Researcher: A tryptophan among acidic and polar residues marks the site on our target, a CdiI immunity protein domain-containing protein from Pseudomonadota.

The target sequence: MTSIERICRDLGLPCGDEFTQDWTYELPEEFRTEEYLNKYILTYSNDNYSESERDLLMQLILDVTNDCLSMGMDTNNEVIVKALDLLSNNHQKHFQLIEYWALDGEPLEDCFALTYKAREIKNKY

The starting nanobody, numbered sequentially rather than by an antibody scheme: QLQLVESGGGLVQAGGSMRLSCAASRNVLYMPVGWHRQAPGKQRELVAKIGLDATKYADSVKGRFTISRDNTKNTVYLQMNSLKVEDTAVYYCAADMPRGGLEYWGQGTQVTVSS

The two are predicted to dock like this:
């Protein structure tokens, strides 16, 4: 059982197979809500997950955070702040993921809703 | 902007092996990266694609080609074994931004398989 399969089973999420690209990308909209984002943040802190599994969970958290922001959720919303604080507090473990979302060198209008915050975190450290 | 540079192409005899490299100018760990090929007069086709936890191969290359990545070097490889004349093509590396709809392409490297 892959790490992604385990996480999906633990969270009750539909899971791809060996040919699925970017498993979070294919996650249906009903799992991309504020309520589910809170669930993913709480799950991240579970001591039963390895560092690699926590990187997968952070990818899920950031992907859904980006959706929420894209739909107009305020950056001061409690769940958004929790997600970004979690990333900031664990920035060393997730450096490559931060770099992915930050899209350095691209104009912000061509980037993700999350890019501005990813750049702030990257530049802070 | 992301830059992709292919290398490793050339001339090889049928039955031989060759390894292609795709060097990226920045982190592509969370981006699907694929190898495509275009033979003369044909449409570009997907050969192999590597995502976070999964790989995909065209039926014509399964069991002969292997895609892999080295995240410390931002490089994706295509190992091509048991090469056939029909594998002759320009091979392109491509990376997708999953939710942005953007694609980045290399300039291509020629692979020529002689009988």
């Amino acid at each position: 059982m892959t790490s992604i399969e385990r996480i999906c089973r633990d969270l009750g999420l539909p899971c791809g197979d060996e040919f699925t690209q970017d498993w979070t990308y294919e996650l249906p909209e009903e799992f991309r809500t504020e309520e589910y984002l809170n669930k993913y943040i709480l799950t991240y802190s579970n001591d039963n997950y390895s560092e690699s599994e926590r990187d997968l969970l952070m990818q899920l958290i950031l992907d859904v955070t980006n959706d929420c922001l894209s739909m107009g959720m305020d950056t001061n919303n409690e769940v958004i702040v929790k997600a970004l604080d979690l990333l900031s507090n664990n920035h060393q473990k997730h450096f490559q993921l931060i770099e992915y979302w930050a899209l350095d060198g691209e104009p912000l209008e061509d980037c993700f809703a999350l890019t501005y915050k990813a750049r702030e975190i990257k530049n802070k450290y | 902007q992301l830059q992709l540079v292919e290398s490793g192409g050339g001339l090889v005899q049928a039955g031989g092996s060759m390894r292609l490299s795709c060097a990226a100018s920045r982190n592509v760990l969370y981006m699907p990266v694929g190898w495509h090929r275009q033979a003369p007069g044909k449409q570009r086709e997907l050969v192999a694609k590597i995502g976070l936890d999964a790989t995909k191969y065209a039926d014509s290359v399964k069991g002969r080609f292997t895609i892999s990545r080295d995240n410390t070097k931002n490089t994706v490889y295509l190992q091509m074994n048991s090469l056939k004349v029909e594998d002759t093509a320009v091979y392109y590396c491509a990376a997708d931004m999953p939710r942005g709809g953007l694609e980045y392409w290399g300039q291509g490297t020629q692979v020529t398989v002689s009988s």

Modeller: Every structure and binding effect here is a prediction, not a measurement. Each design is compared with the incumbent, the best so far.

Researcher: In the binder's CDR1, L29 touches target Q96, while Y30 hydrogen-bonds to target D55 and lies against Q59, Q96, L97 and Y100. Would it bind better or worse after L29V and Y30F?

Modeller: Worse, by prediction, and no reliable pose emerges. Phenylalanine lacks the hydroxyl for bonding to target D55, a plausible cost, but the edits are not separated.

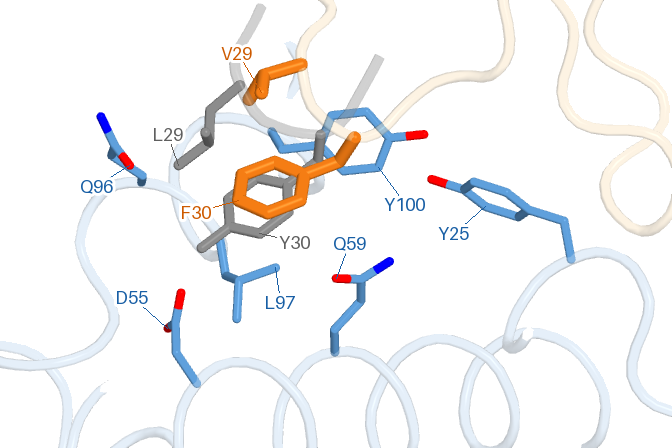
Binder Y30F and L29V near target D55, Q96 and Y100, with old side chains gray, new ones orange and target residues blue. Throughout, dashed lines are the polar contacts of just the one model drawn; some don't hold up in repeat predictions, and the text doesn't count them.

Researcher: CDR3's R99 forms a salt bridge with target D67 and touches Y25, D63 and the like-charged R32. Up, down, or flat: binding after R99L?

Modeller: Down, as modelled, with the pose uncertain. Losing attraction to the target's aspartates probably outweighs any relief from its R32.

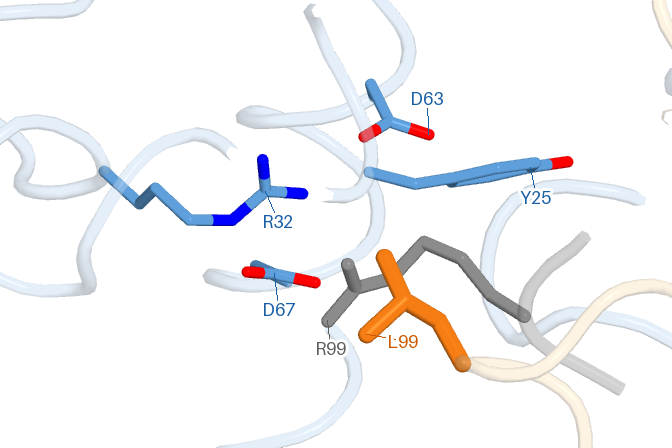
Binder R99L beside target Y25, R32, D63 and D67.

Researcher: CDR1's N27 rests on target Q96 and hydrogen-bonds to its backbone. Is binding enhanced by N27T?

Modeller: No, it is predicted to be essentially unaltered, so N27 stays. The pose is too uncertain for contacts to explain why.

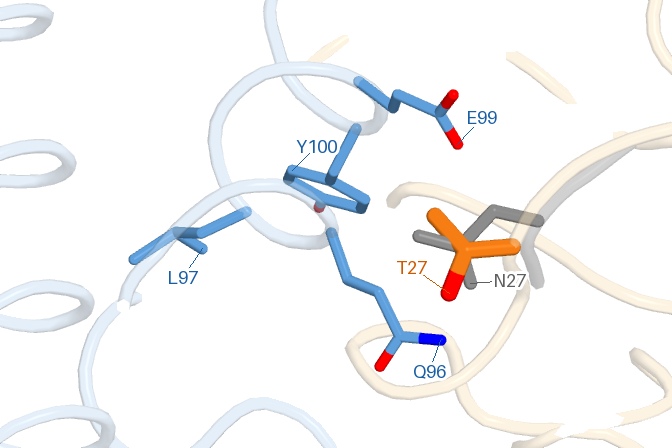
Binder N27T near target Q96, L97, E99 and Y100.

Researcher: In CDR2, G51 grazes target Q21 and A54 touches target E18. Is a design with G51Y and A54Y expected to keep, gain or lose binding?

Modeller: Likely to gain a great deal, and it becomes the incumbent. Binder Y51 lies along target T20, Q21, D22 and W23, hydrogen-bonding to the W23 backbone. Binder Y54 covers target I4, G16 and D17, bonding to the G16 backbone. Elsewhere, binder N27 gains a hydrogen bond to target E99, while binder Q1 loses one to target E106. The rings seem to fill vacant space and anchor to main chain, though neither earns the credit alone.

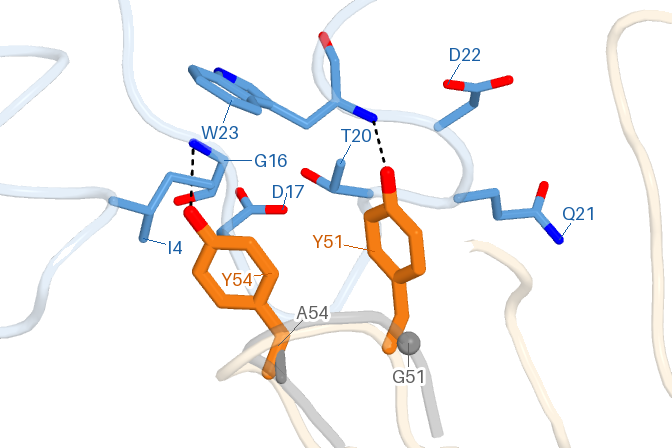
Binder G51Y and A54Y among target I4, G16, D17 and T20 through W23.

Researcher: Binder Y30 bonds to target D55, and the new Y51 to target W23. Better or worse after Y30V and Y51K?

Modeller: Far worse, the prediction says, with no dependable pose. Both edits remove a ring and its hydroxyl, so either could be responsible.

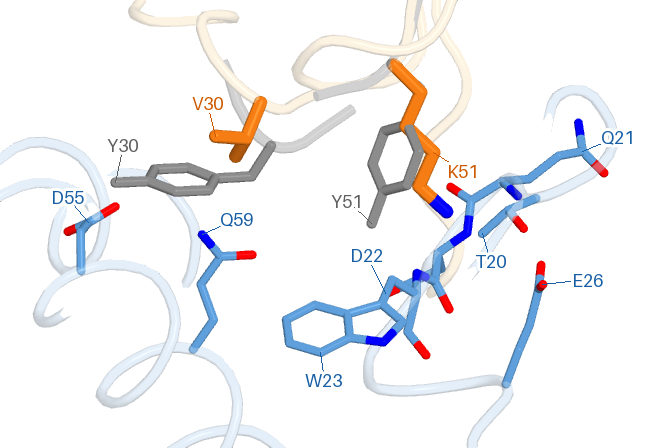
Binder Y30V and Y51K, laid onto the earlier design's pose, near target D22, W23, D55 and Q59.

Researcher: CDR3's M97 touches target Y100, L103 and F112. Up, down, or flat after M97I?

Modeller: Up, as computed, and the edit is carried forward. Binder I97 keeps target Y100 and F112. Binder Y104 gains a hydrogen bond to target E106, while binder K49 loses one to target T20. A stiffer, branched side chain may suit this hydrophobic patch, though the contacts alone do not explain the gain.

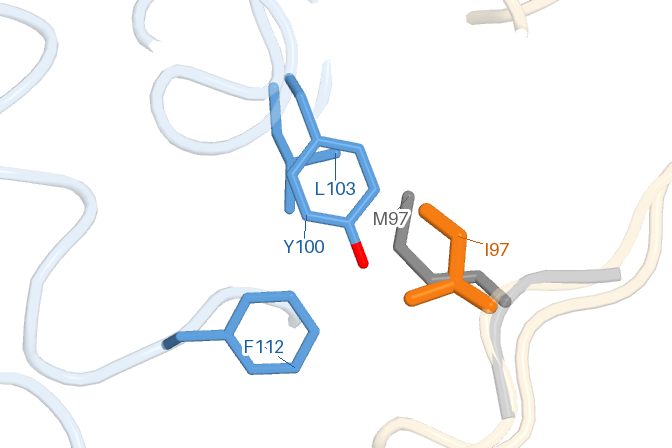
Binder M97I against target Y100, L103 and F112.

Researcher: Binder Y30 reaches from target D55 to Y100, which binder M31 also touches. Is binding enhanced by Y30V with M31F?

Modeller: No, predicted binding is greatly diminished, and the pose is unresolved. A ring next door apparently cannot replace the tyrosine, although M31F may do its own harm.

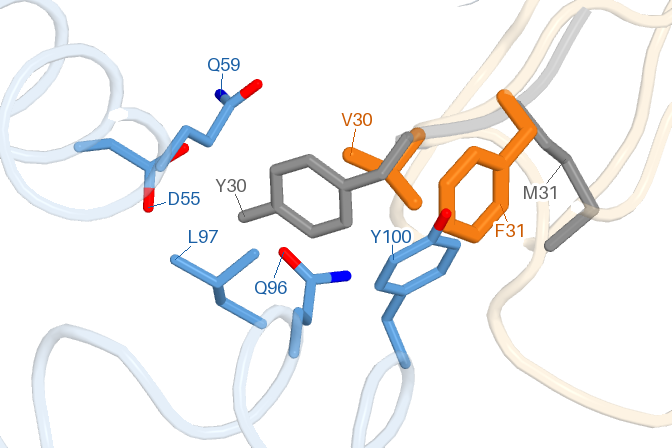
Binder Y30V and M31F, overlaid on the earlier design's pose, near target D55, L97 and Y100.

Researcher: CDR3's G100 only brushes target F112. Should G100L keep, gain or lose binding?

Modeller: It is expected to gain, and becomes the incumbent. Binder L100 settles against target C111 and F112, and binder I97 now reaches target L103. Leucine probably buries hydrophobic surface that glycine leaves open.

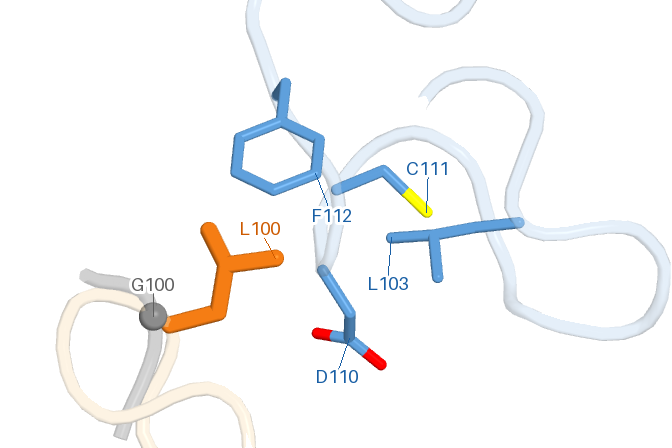
Binder G100L beside target L103, D110, C111 and F112.

Researcher: Binder Y30 still bonds to target D55, and CDR3's P98 skims target Q21. Better or worse after Y30R and P98K?

Modeller: Much worse in the model, with no trustworthy pose. Positive charge alone seems insufficient on this acidic target. Losing either the aromatic ring or proline's rigidity could matter.

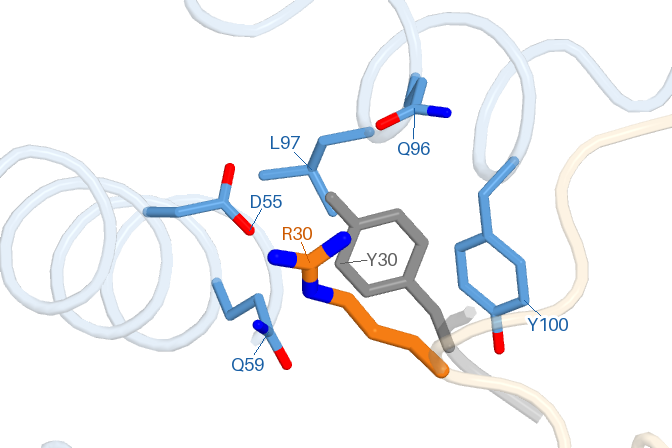
Binder Y30R, placed on the earlier design's pose, near target D55, Q59 and Y100.

Researcher: Binder Y51 spans target T20 through W23 and bonds to the W23 backbone. Up, down, or flat after Y51F?

Modeller: Sharply down, by prediction. Binder F51 retains only target Q21 and D22, and binder Y54 loses target I4 and its bond to G16. Only a hydroxyl is removed, which suggests that it helps seat the whole loop.

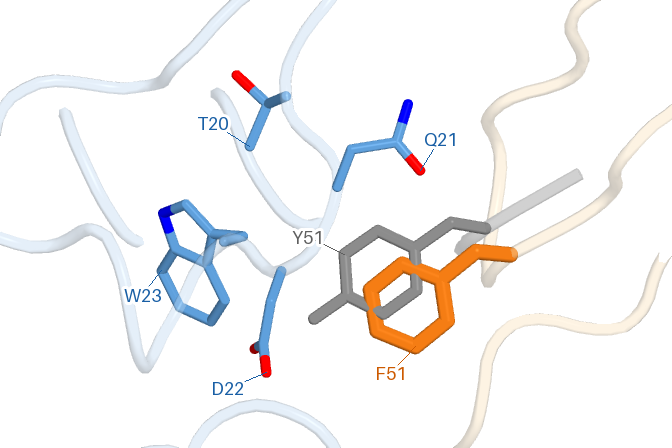
Binder Y51F along target T20, Q21, D22 and W23.

Researcher: Binder R99 now forms salt bridges with target D22 and D63 and touches Y25 and F112. Binder L100 meets target C111 and F112. Is binding enhanced by R99K with L100I?

Modeller: No, diminished, as modelled. Binder I100 keeps leucine's partners, but K99 pairs with target D63 and D67, leaving D22 and sitting near the positive R32. That shift may be the cost, though this design does not isolate it.

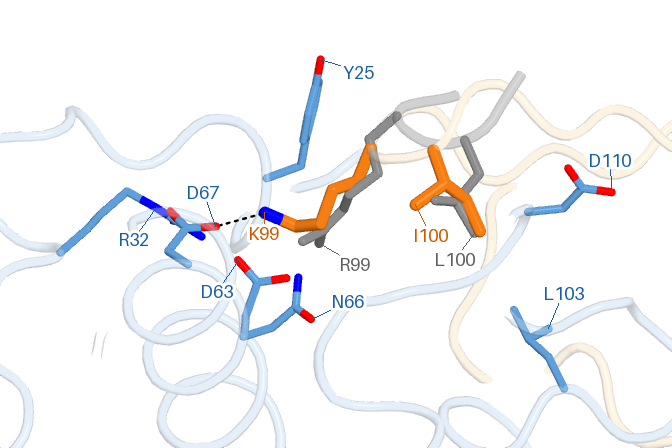
Binder R99K and L100I near target Y25, R32, D63, D67 and L103.

Researcher: Given those salt bridges from binder R99, is R99N expected to keep, gain or lose binding?

Modeller: Likely to lose heavily. Binder N99 touches only target Y25, presumably because a short, neutral side chain cannot pair with the aspartates. New hydrogen bonds from binder Y51 to target D22 and Q59 do not make up for it.

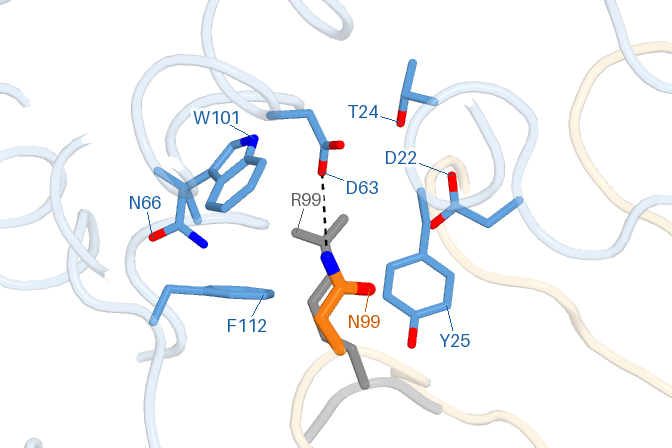
Binder R99N among target D22, Y25, D63 and F112.

Researcher: Binder L29 leans on target Q96. Better or worse after L29A?

Modeller: Neither, predicted binding is similar, and the incumbent stays. Binder A29 makes no lasting contact, so leucine's touch probably contributes little.

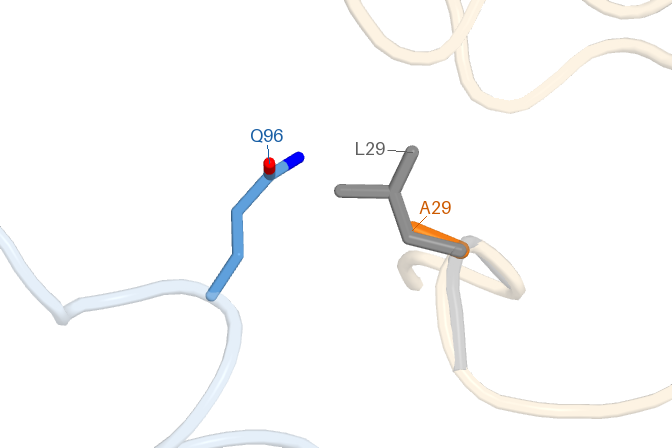
Binder L29A beside target Q96.

Researcher: Binder Y54 covers target I4, G16 and D17, while binder R99 pairs with target D22 and D63. Up, down, or flat after Y54A and R99K?

Modeller: Far down, as computed. Binder A54 scarcely reaches target E18, and K99 again trades target D22 for D67. The drop exceeds that for R99K with L100I, hinting that the missing ring and backbone bond matter.

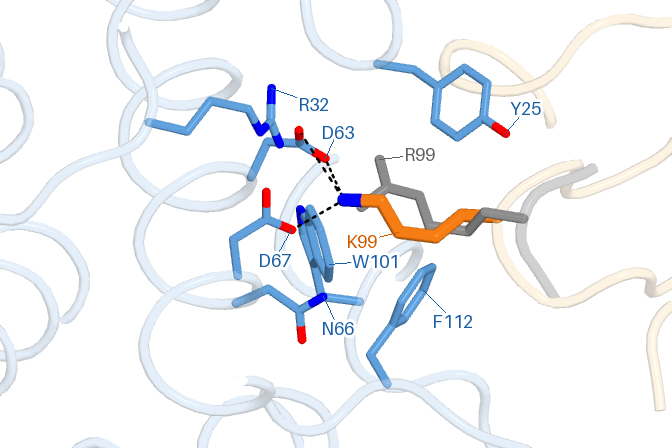
Binder R99K near target Y25, R32, D63, D67 and F112.

Researcher: CDR2's K49 lightly contacts target E18 through Q21, and binder I97 sits against target Y100, L103 and F112. Is binding enhanced by K49I with I97W?

Modeller: No, it is predicted to be much diminished. Binder I49 has no steady partner. Binder W97 keeps the patch and hydrogen-bonds to target Y100, but binder N27 loses its packing on target Q96 and its bond to E99. The bulky ring may displace CDR1, though K49I could share the blame.

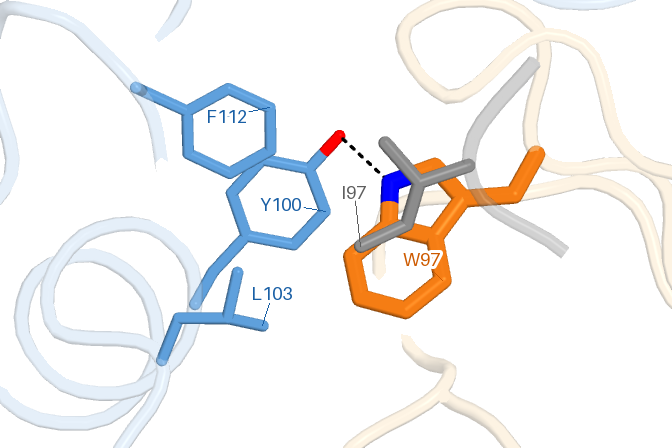
Binder I97W against target Y100, L103 and F112.

Researcher: With binder R99 bridging target D22 and D63, should R99K alone keep, gain or lose binding?

Modeller: It is expected to lose binding. Binder K99 holds target Y25, F112 and D63, but not D22. Arginine's broad charged group apparently spans these aspartates as lysine cannot, while lysine's charge may explain why it suffers less than asparagine.

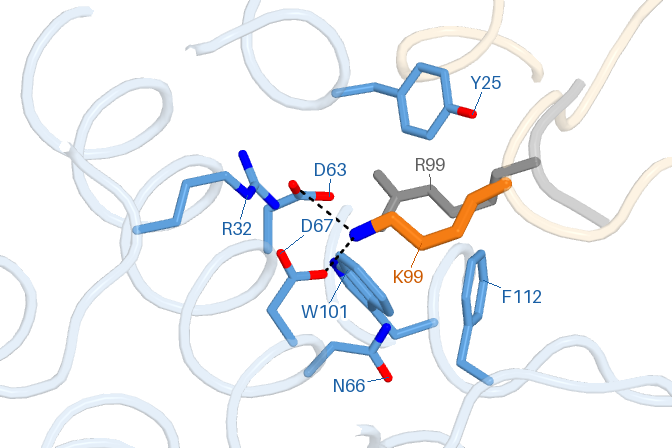
Binder R99K beside target Y25, D63, D67 and F112.

Researcher: Binder Y51 runs from target T20 to its backbone bond at W23. Better or worse after Y51L?

Modeller: Far worse, by prediction. Binder L51 touches only target Q21. As with phenylalanine, hydrophobic bulk seems no substitute for a ring tipped with a hydroxyl.

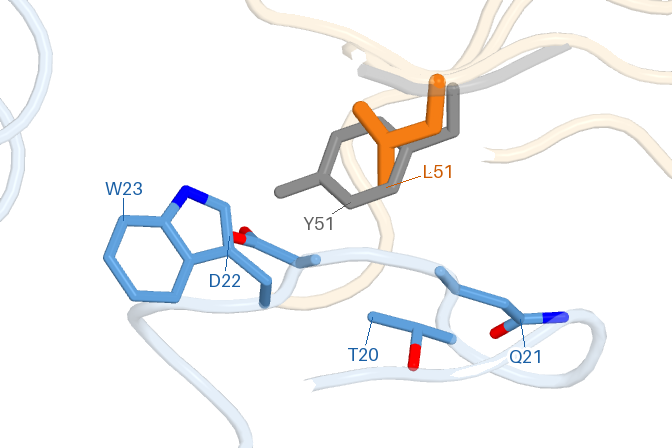
Binder Y51L along target T20, Q21, D22 and W23.

Researcher: Binder Y54 bonds to the backbone of target G16, and binder L100 covers target C111 and F112. Up, down, or flat after Y54A and L100I?

Modeller: Steeply down in the model. Binder I100 keeps those partners, but A54 has no stable contact, and binder Y51 loses its bond to target W23. The CDR2 tyrosines may support each other, although Y54A is not isolated here.

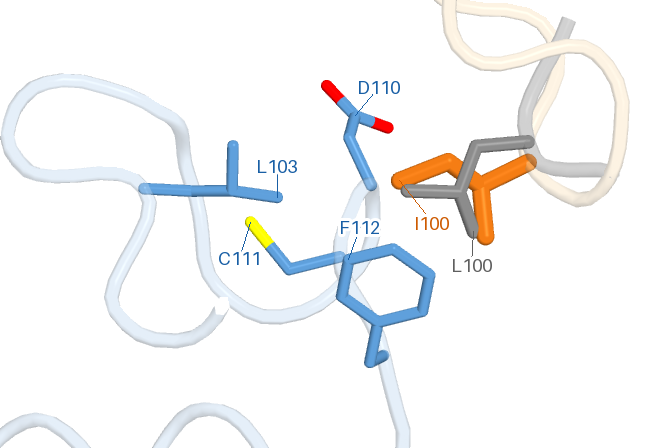
Binder L100I near target L103, D110, C111 and F112.

Researcher: Binder Y51 lies across target T20 through W23, and CDR2's K56 rests on target F19. Is binding enhanced by Y51Q with K56N?

Modeller: No, computed binding is greatly diminished. Binder Q51 keeps only target D22, and N56 just grazes target E18. Glutamine can form hydrogen bonds but probably lacks tyrosine's reach and flat surface. K56N may add to the loss.

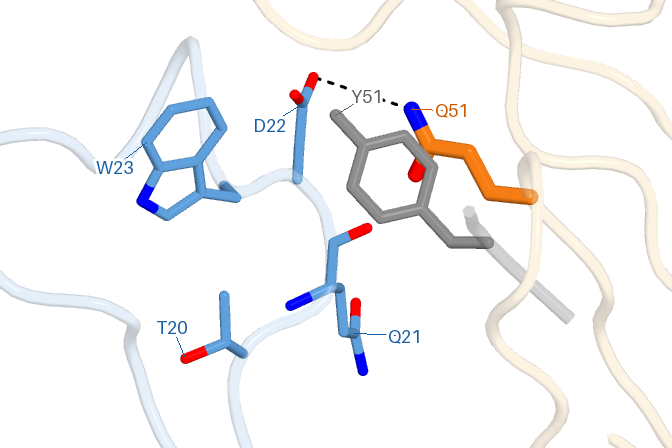
Binder Y51Q beside target T20, Q21, D22 and W23.

Researcher: Which design is best overall?

Modeller: The incumbent carrying G51Y, A54Y, M97I and G100L. It is predicted to bind far better than the start, with a confidently modelled interface.

Its sequence: QLQLVESGGGLVQAGGSMRLSCAASRNVLYMPVGWHRQAPGKQRELVAKIYLDYTKYADSVKGRFTISRDNTKNTVYLQMNSLKVEDTAVYYCAADIPRLGLEYWGQGTQVTVSS

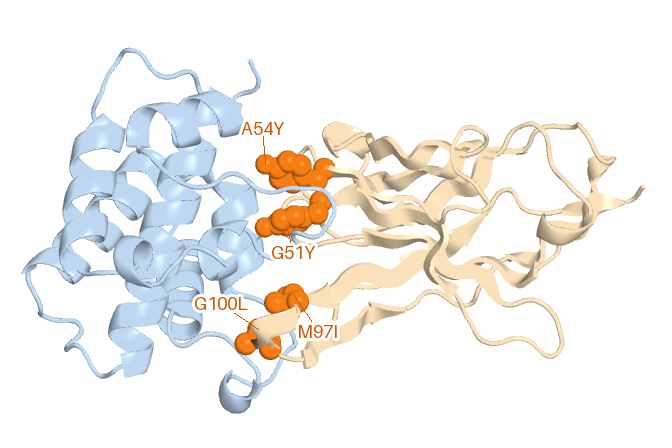
The final complex, with the target pale blue, the binder pale orange and side chains that differ from the start as orange spheres.

Researcher: What does this target want from a binder?

Modeller: The predictions favor tyrosines at binder positions 51 and 54, lying on the target and bonding to its backbone at W23 and G16. The evidence is most direct at 51. In CDR3 they favor isoleucine at 97 and leucine at 100 around target F112, with arginine at 99 spanning target D22 and D63. In CDR1 they favor keeping Y30 against target D55 and Y100, although every replacement there comes with another edit. Binder positions 27 and 29 look more tolerant.

They argue against stripping the hydroxyl or ring from those tyrosines, and against replacing binder R99, even with lysine. More tentatively, they also argue against a side chain as bulky as tryptophan at binder position 97.